# Substitutions in a minibinder against lipoate--protein ligase

The surface covered by the binder on its target, lipoate--protein ligase from the Stenosarchaea group, consisted mainly of β-strands and their adjoining loops, with a little helix. All structures and binding outcomes described here came from computational prediction, and none was measured.

Target sequence, possibly one domain of the enzyme: MKAESSVKVEDGKLVKAKIEYGNSIRDVEIRGDFFLEPPEALKQIQKKIKGLPTDTSQKEIAELLEDVEADFIGFSRESVAEAVTQAVEGGEE

Starting binder sequence: GLDFLRDFLEAGLENAEELAKNYDEFLFYFENLFEEIKERVKQIEDEEKQESILSIFDTALEFIKKRGKTERAIKRLFEKIYEIIQELQ

Computed backbone of the complex, before any changes:
């Protein structure tokens, strides 16, 4: 299945998650009004999410992203996790 | 509409090396520009466009303060803002 979500963080900044999934997350694209430093860390974030069980909790996703060494500017690991879980939840029904 | 932002962003890309050499002046200029942007976006009827423009400039200011001292970083800053502005049109 394919799904997309948008999550607004404080001050109206936006994080979008575009997900392809089945029993597990097959693909994920994270976009938004943010900067990630170094920018190469975005691929690491997406790799950490790819392959997770589709029912992985928001808390578990955020905890996995703690292993990604980067500066999140304008968003957070929690914002990414929320966007992913909202995309999956919107698509399940 | 947003053509005044596009001209500014193109100038920033063309001058990124000089901006990097004069970081404190660049930061001060960008802070003042953001105040001008806040006033100018009031003329935009679409509130979501207004919010998006303010959001990317606010985040850009944070980026400049944390990472914006090199020509490469400044180019990425302007490229990202340009990208967002184009999506709004």
């Amino acid at each position: 299945m394919k799904a997309e979500s948008s999550v607004k963080v404080e001050d109206g900044k936006l994080v979008k998650a575009k997900i392809e999934y089945g029993n597990s997350i097959r693909d994920v694209e994270i976009r938004g009004d943010f900067f990630l430093e170094p920018p190469e860390a975005l691929k690491q974030i997406q790799k950490k999410i790819k392959g997770l069980p589709t029912d992985t909790s928001q808390k578990e996703i955020a905890e996995l992203l703690e292993d990604v060494e980067a500066d999140f500017i304008g968003f957070s690991r929690e914002s990414v996790a929320e966007a992913v879980t909202q995309a999956v939840e919107g698509g399940e029904e | 509409g947003l053509d005044f932002l596009r001209d500014f962003l193109e100038a920033g890309l063309e001058n990124a090396e000089e901006l990097a050499k004069n970081y404190d002046e660049f930061l001060f200029y960008f802070e003042n520009l953001f105040e001008e942007i806040k006033e100018r976006v009031k003329q935009i009827e679409d509130e979501e466009k207004q919010e998006s423009i303010l959001s990317i400039f606010d985040t850009a200011l944070e980026f400049i303060k944390k990472r914006g001292k090199t020509e490469r970083a400044i180019k990425r800053l302007f490229e990202k803002i340009y990208e967002i502005i184009q999506e709004l049109q």

The starting design, a helical minibinder of 89 residues, could not be placed on the target with confidence. It served as the running best at the outset.

1. The substitution p.Lys66Phe, in the binder's helix 3, ranked worse than the start and was dropped. It exchanged a flexible, charged side chain for an aromatic ring. Neither version had a reliable position on the target, so there were no contacts to explain the difference.

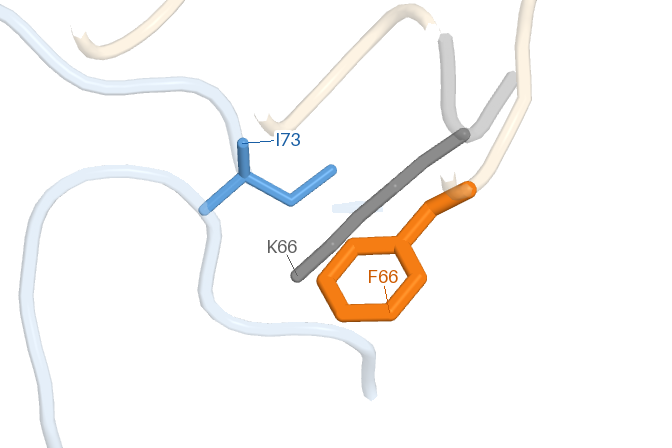
The binder substitution p.Lys66Phe, with the old side chain in gray, the new one in orange and target Ile73 in blue. These views use one predicted model apiece and draw its polar contacts as dashes; the text follows the consensus of the predictions, so the two can differ.

2. The predicted effect of p.Arg76Tyr, in helix 4, was positive, and this variant became the running best. The binder now took up a defined position, with Tyr76 lying against target Phe35, Leu36 and Pro39 and hydrogen bonding to the Leu36 backbone. Tyrosine probably suited this spot because it offered both a ring for the nonpolar side chains and a hydroxyl for exposed main chain.

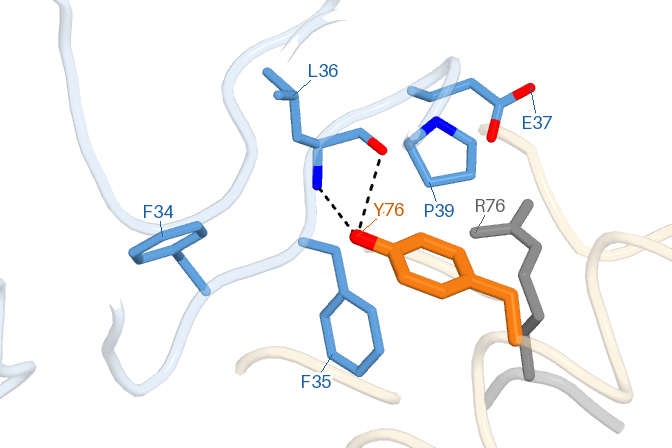
Binder p.Arg76Tyr beside target Phe35, Leu36, Glu37 and Pro39.

3. Together, p.Thr59Arg in helix 3 and p.Lys80Asn in helix 4 were computed to be strongly unfavorable, and neither was kept. Binder Thr59 had touched target Lys13, Phe34, Phe35 and Ile73, while binder Lys80 had rested on Phe35 and hydrogen bonded to the target's Gly32 backbone. The variant had no clear docking position. Arginine may have been too bulky, or asparagine too short, but this step could not separate the two.

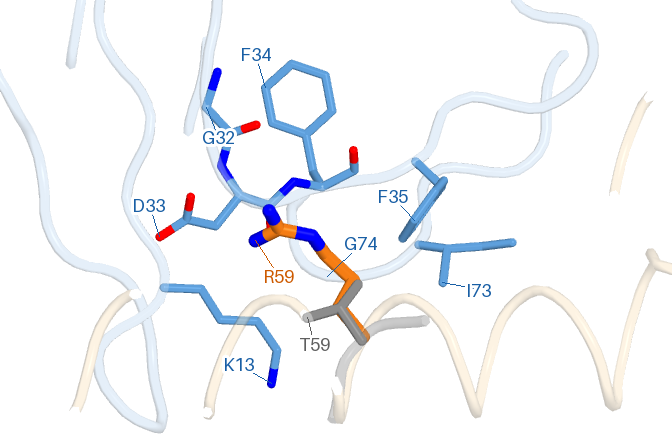
Binder p.Thr59Arg, overlaid on the earlier design's pose, with target Lys13, Phe34, Phe35 and Ile73.

4. With p.Phe63Ala, in helix 3, the modelled interaction got much weaker, and the running best stood. The binder's phenylalanine had packed against target Phe35 and Ile73. A methyl group could cover little of that hydrophobic patch, which probably explained why the binder no longer settled in a definite place.

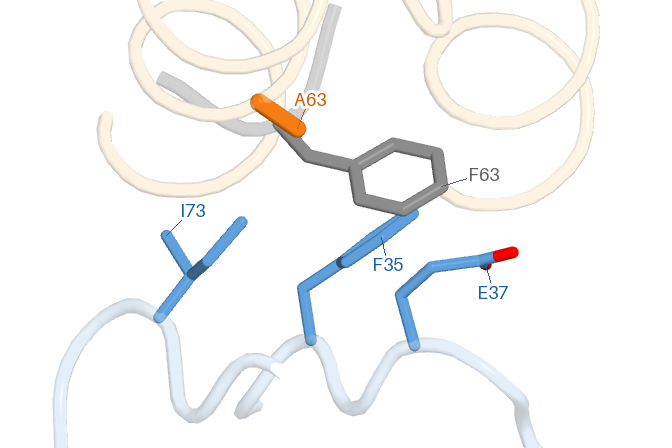
Binder p.Phe63Ala with target Phe35, Glu37 and Ile73.

5. At the same position, p.Phe63Asn ranked far worse and was discarded. The placement again became uncertain. Asparagine reached further than alanine but offered a polar amide where the ring had met target Phe35 and Ile73. Both results suggested a need for a large nonpolar surface here.

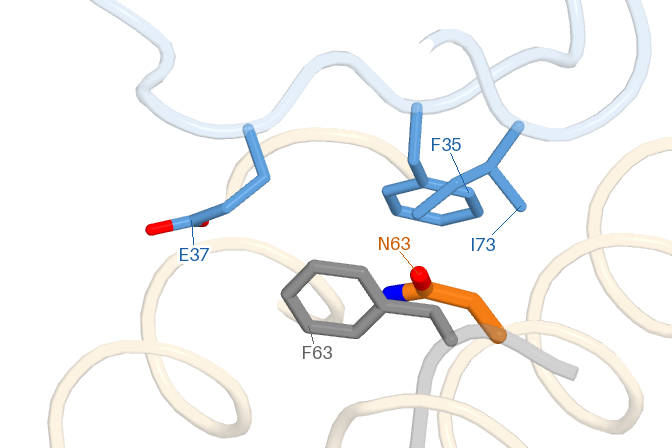
Target Phe35, Glu37 and Ile73 around binder p.Phe63Asn.

6. The charge reversal p.Glu51Lys, in helix 3, had a negative predicted effect and was not retained. Binder Glu51 had formed a salt bridge with target Lys8, and the variant lacked a dependable pose. A lysine facing another lysine would plausibly have turned an attraction into a repulsion.

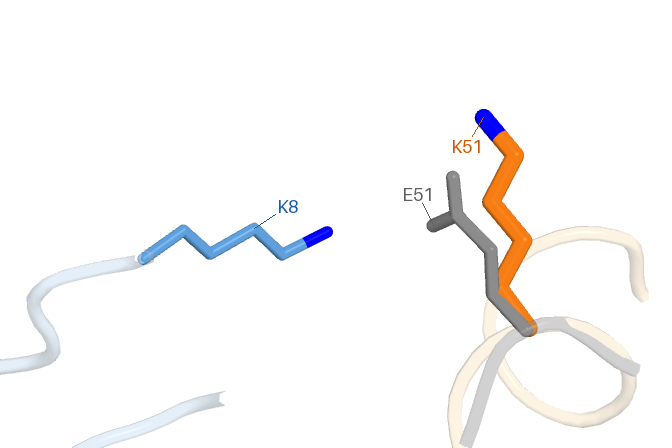
Binder p.Glu51Lys and target Lys8.

7. In helix 4, p.Arg72His was computed to be unfavorable, so arginine stayed. Binder Arg72 had made a salt bridge with target Glu37, whereas the histidine variant could not be docked confidently. Being shorter and mostly uncharged at neutral pH, histidine was probably a poor partner for that carboxylate.

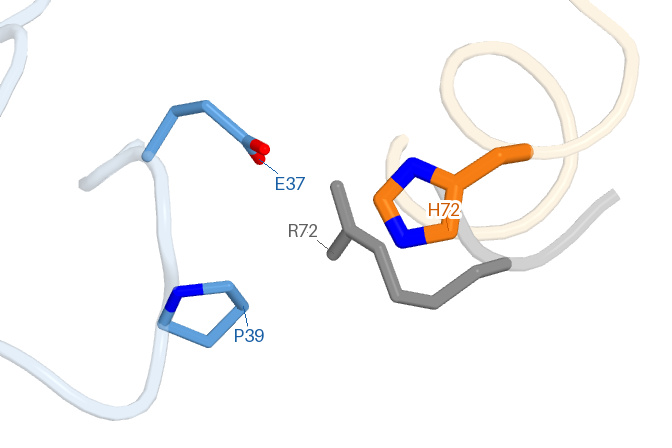
Binder p.Arg72His with target Glu37 and Pro39.

8. The modelled interaction got stronger with p.Ser52Arg, in helix 3, which entered the running best. Serine had only grazed target Asp33, but arginine formed a salt bridge with it and lay against target Leu14. This brought a positive charge close to target Lys16, although a new salt bridge between that lysine and binder Glu87 may have eased the repulsion.

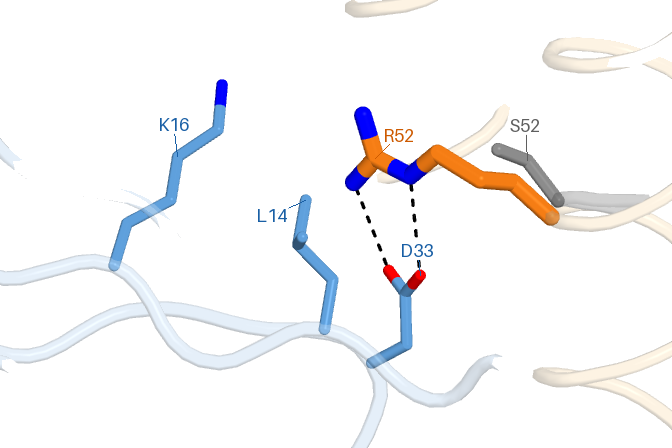
Binder p.Ser52Arg among target Leu14, Lys16 and Asp33.

9. For p.Lys80Phe, in helix 4, the predicted effect was strongly negative, and lysine was retained. Binder Lys80 had combined packing on target Phe35 with a hydrogen bond to the target's Gly32 backbone. With phenylalanine, no convincing arrangement emerged. A ring might have seemed a natural neighbor for Phe35, but it lacked lysine's flexibility and polar tip, either of which could have mattered.

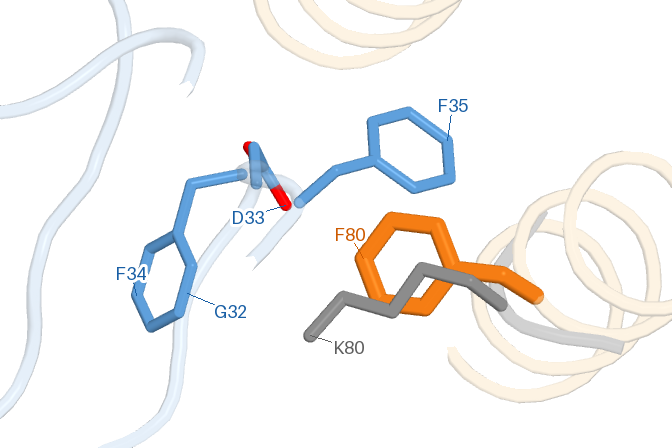
Binder p.Lys80Phe alongside target Gly32, Asp33, Phe34 and Phe35.

10. The substitution p.Arg52Lys ranked far worse than the running best and was set aside. Binder Arg52 had engaged target Leu14 and Asp33, and the lysine variant had no well-defined pose despite carrying the same charge. The site seemed to depend on arginine's longer reach or on its flat guanidinium group, which can donate several hydrogen bonds.

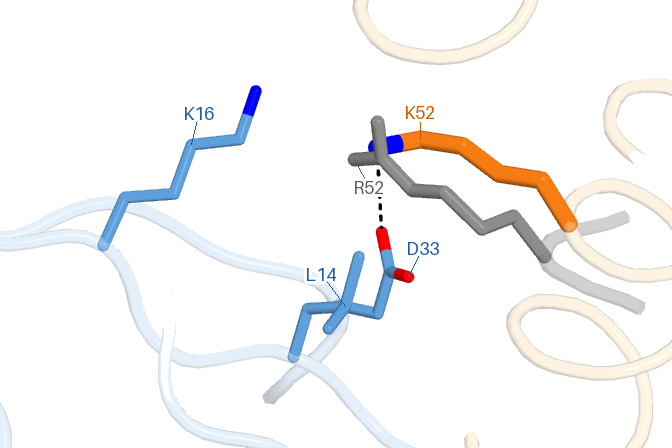
Target Leu14, Lys16 and Asp33 around binder p.Arg52Lys.

11. Combining p.Arg52Thr with the reversion p.Tyr76Arg made the modelled interaction weaker, and both were dropped. The pair removed the binder arginine that had bridged to target Asp33 and the tyrosine that had covered target Phe35, Leu36 and Pro39. The binder's position became uncertain, and either loss could have contributed.

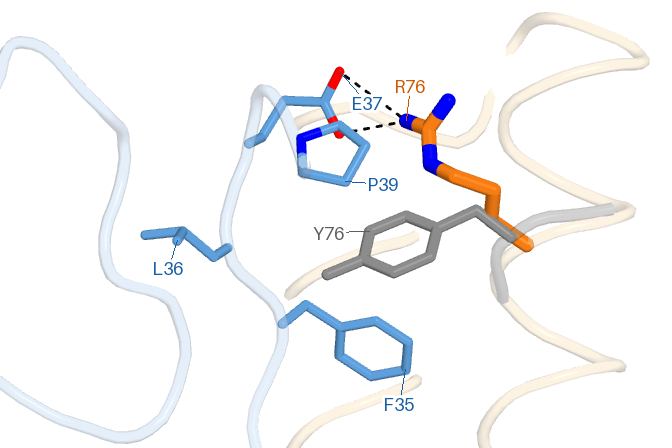
Binder p.Tyr76Arg with target Phe35, Leu36, Glu37 and Pro39.

12. Pairing p.Glu51Gln with p.Tyr76Arg had a roughly neutral predicted effect, leaving the running best unchanged. Binder Gln51 gave up the salt bridge to target Lys8 and found no lasting contact. Binder Arg76 lost tyrosine's contacts with target Phe35 and Leu36, but still touched Pro39 and formed a salt bridge with target Glu37. Binder Ile84 also met target Asp33. The new contacts may have offset the losses, so Glu51 and Tyr76 appeared replaceable in this binder, which still carried Arg52.

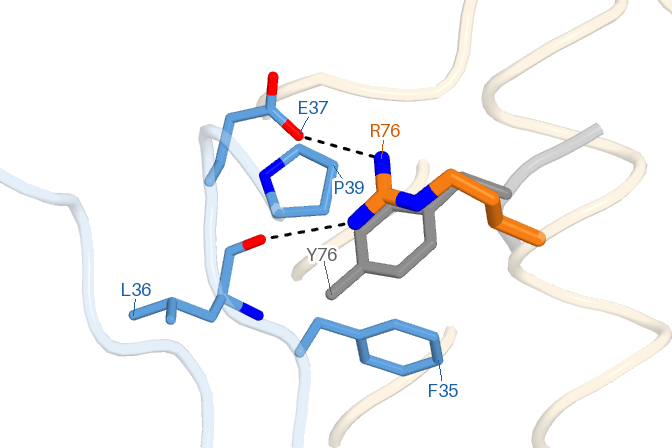
Target Phe35, Leu36, Glu37 and Pro39 around binder p.Tyr76Arg.

13. The helix 4 substitution p.Glu83Ala was computed to be favorable and was carried forward. Binder Glu83 had formed a salt bridge with target Arg31, whereas alanine made no persistent contact, and the neighboring binder Ile84 now packed against target Asp33. The contacts did not readily explain the gain. Alanine's preference for helices, or a small adjustment in fit, might have outweighed the lost ion pair.

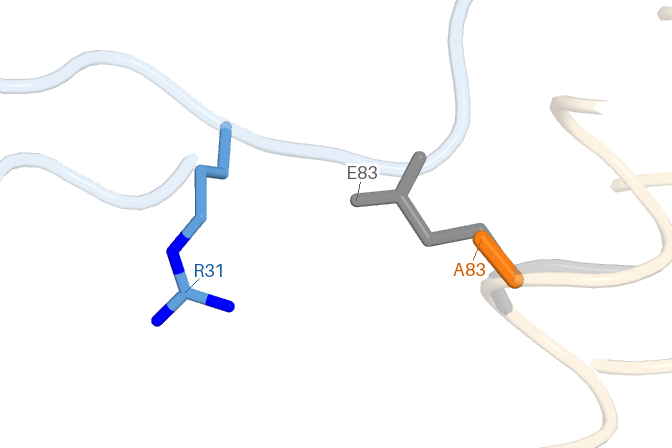
Binder p.Glu83Ala and target Arg31.

14. The variant with p.Ile56Val, in helix 3, ranked worse and was not kept. Binder Ile56 had packed against target Asp33 and Phe35, while valine, one carbon smaller, only brushed Phe35. Binder Ser55 and Lys80 gained hydrogen bonds to the backbones of target Asp11 and Phe34, respectively, but binder Asp58 approached the like-charged Asp11 and binder Tyr76 stopped packing on target Leu36. Looser packing and repulsion probably outweighed the added bonds.

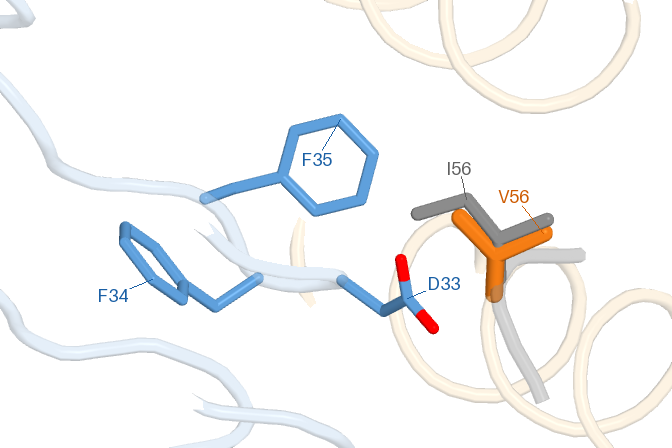
Binder p.Ile56Val beside target Asp33, Phe34 and Phe35.

15. One helical turn along, p.Ala60Ile was computed to be strongly unfavorable, so alanine remained. Both side chains touched target Phe35, but with isoleucine in place, binder Ile56 lost its own contact with that ring. Binder Arg52 gained packing on target Asp33, and binder Ser55 a hydrogen bond to the target's Asp11 backbone. The branched side chain probably propped the helix away from Phe35 where alanine had allowed a close approach.

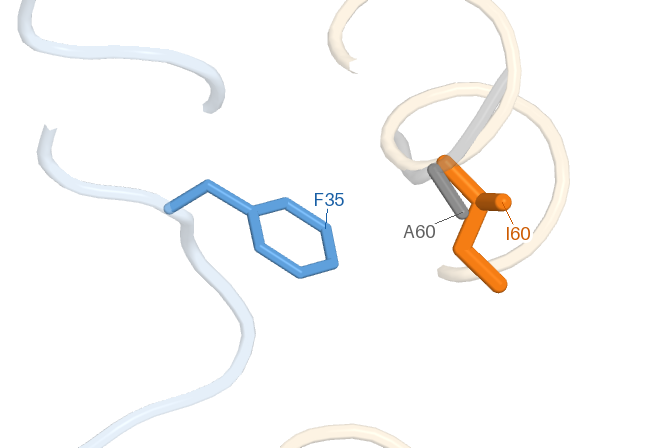
Binder p.Ala60Ile and target Phe35.

16. The predicted effect of p.Phe63Tyr with p.Arg72His was negative, and the pair was discarded. Binder Tyr63 preserved the packing on target Phe35 and Ile73 and added a hydrogen bond to target Glu37. Binder His72, however, lost the salt bridge to Glu37, and binder Tyr76 no longer packed on target Leu36. Step 7 made histidine the likelier cause, though tyrosine at position 63 was never tested alone.

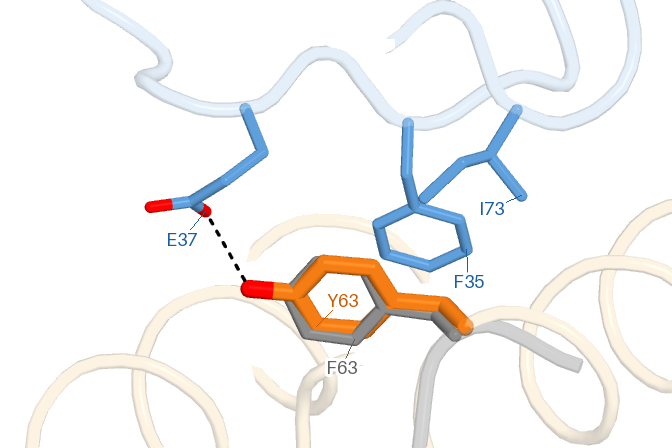
Binder p.Phe63Tyr with target Phe35, Glu37 and Ile73.

17. With p.Arg72Asn, the modelled interaction got weaker, and the running best was again retained. Asparagine made no stable contact in place of the salt bridge to target Glu37. Binder Tyr76 lost its packing on target Leu36, although binder Lys80 gained a hydrogen bond to the target's Phe34 backbone. Like the histidine variants, this pointed to a need for a long, positive side chain at position 72.

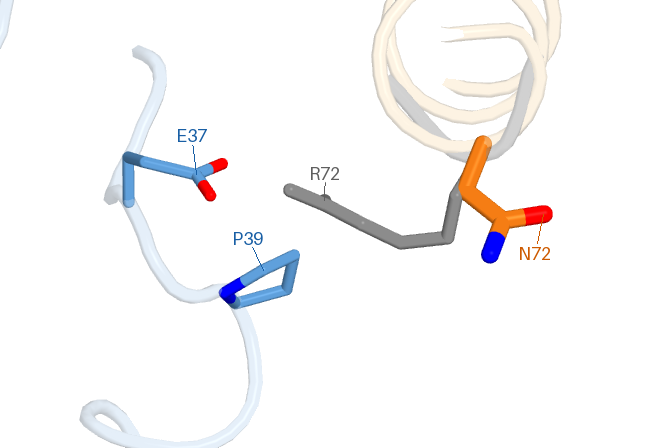
Binder p.Arg72Asn beside target Glu37 and Pro39.

18. The helix 3 pair p.Thr59Asn and p.Arg67Tyr ranked far better and became the running best. Binder Asn59 kept threonine's contact with target Phe35 and traded those with Lys13 and Ile73 for a hydrogen bond to the target's Asp33 backbone. Binder Tyr67 still touched target Glu37, replaced arginine's salt bridge to target Asp71 with a hydrogen bond, and added packing on Asp71 and Ile73. Binder Lys80 also bonded to the target's Phe34 backbone. Both backbone bonding and aromatic packing plausibly helped, but neither substitution was tested separately.

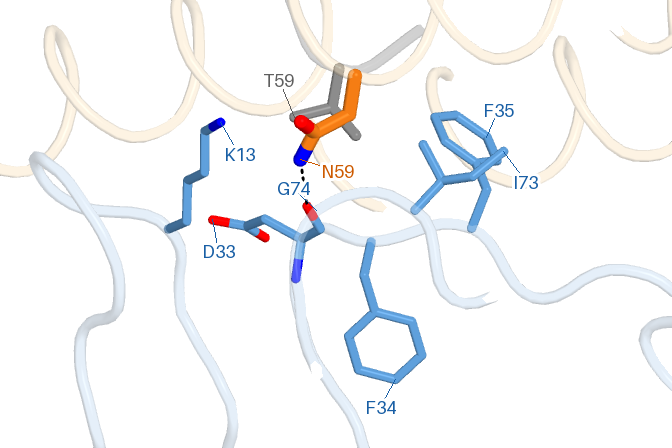
Binder p.Thr59Asn with target Lys13, Asp33, Phe34, Phe35 and Ile73.

The design from step 18 was the best overall. It carried p.Ser52Arg, p.Thr59Asn, p.Arg67Tyr, p.Arg76Tyr and p.Glu83Ala, ranked far better than the start, and had a confidently predicted interface along helices 3 and 4.

Final binder sequence: GLDFLRDFLEAGLENAEELAKNYDEFLFYFENLFEEIKERVKQIEDEEKQERILSIFDNALEFIKKYGKTERAIKYLFEKIYAIIQELQ

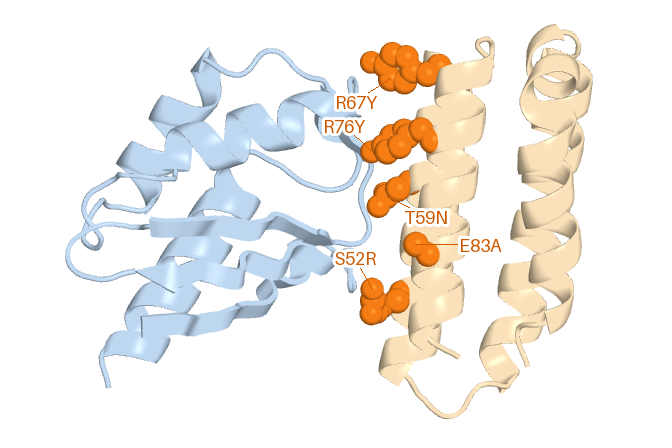
The whole final complex, with the target in pale blue, the binder in pale orange and the side chains that differ from the start as orange spheres.

The predictions favored a binder that fitted closely around target Phe35, which was contacted by binder Ile56, Asn59, Ala60, Phe63, Tyr76, Leu77 and Lys80. Size appeared to matter at each tested hydrophobic position: isoleucine over valine at 56, a small residue at 60, and an aromatic ring at 63 that also reached target Ile73. Around this center, the favored side chains combined packing with hydrogen bonding. Binder Lys80 and Tyr76 bonded to the target's backbone, although arginine could stand in at 76 in one combination. Binder Asn59 and Tyr67, supported only as a pair, bonded to the target's Asp33 backbone and to Asp71, respectively.

Toward the edges, the predictions favored arginine at binder positions 52 and 72, facing target Asp33 and Glu37, and alanine at 83 even at the cost of a salt bridge. They argued against shortening either arginine, placing a positive charge at binder position 51 opposite target Lys8, or exchanging binder Lys80 for phenylalanine. Around target Phe35, the changes to avoid were shrinking binder residues 56 or 63 and adding bulk at 60.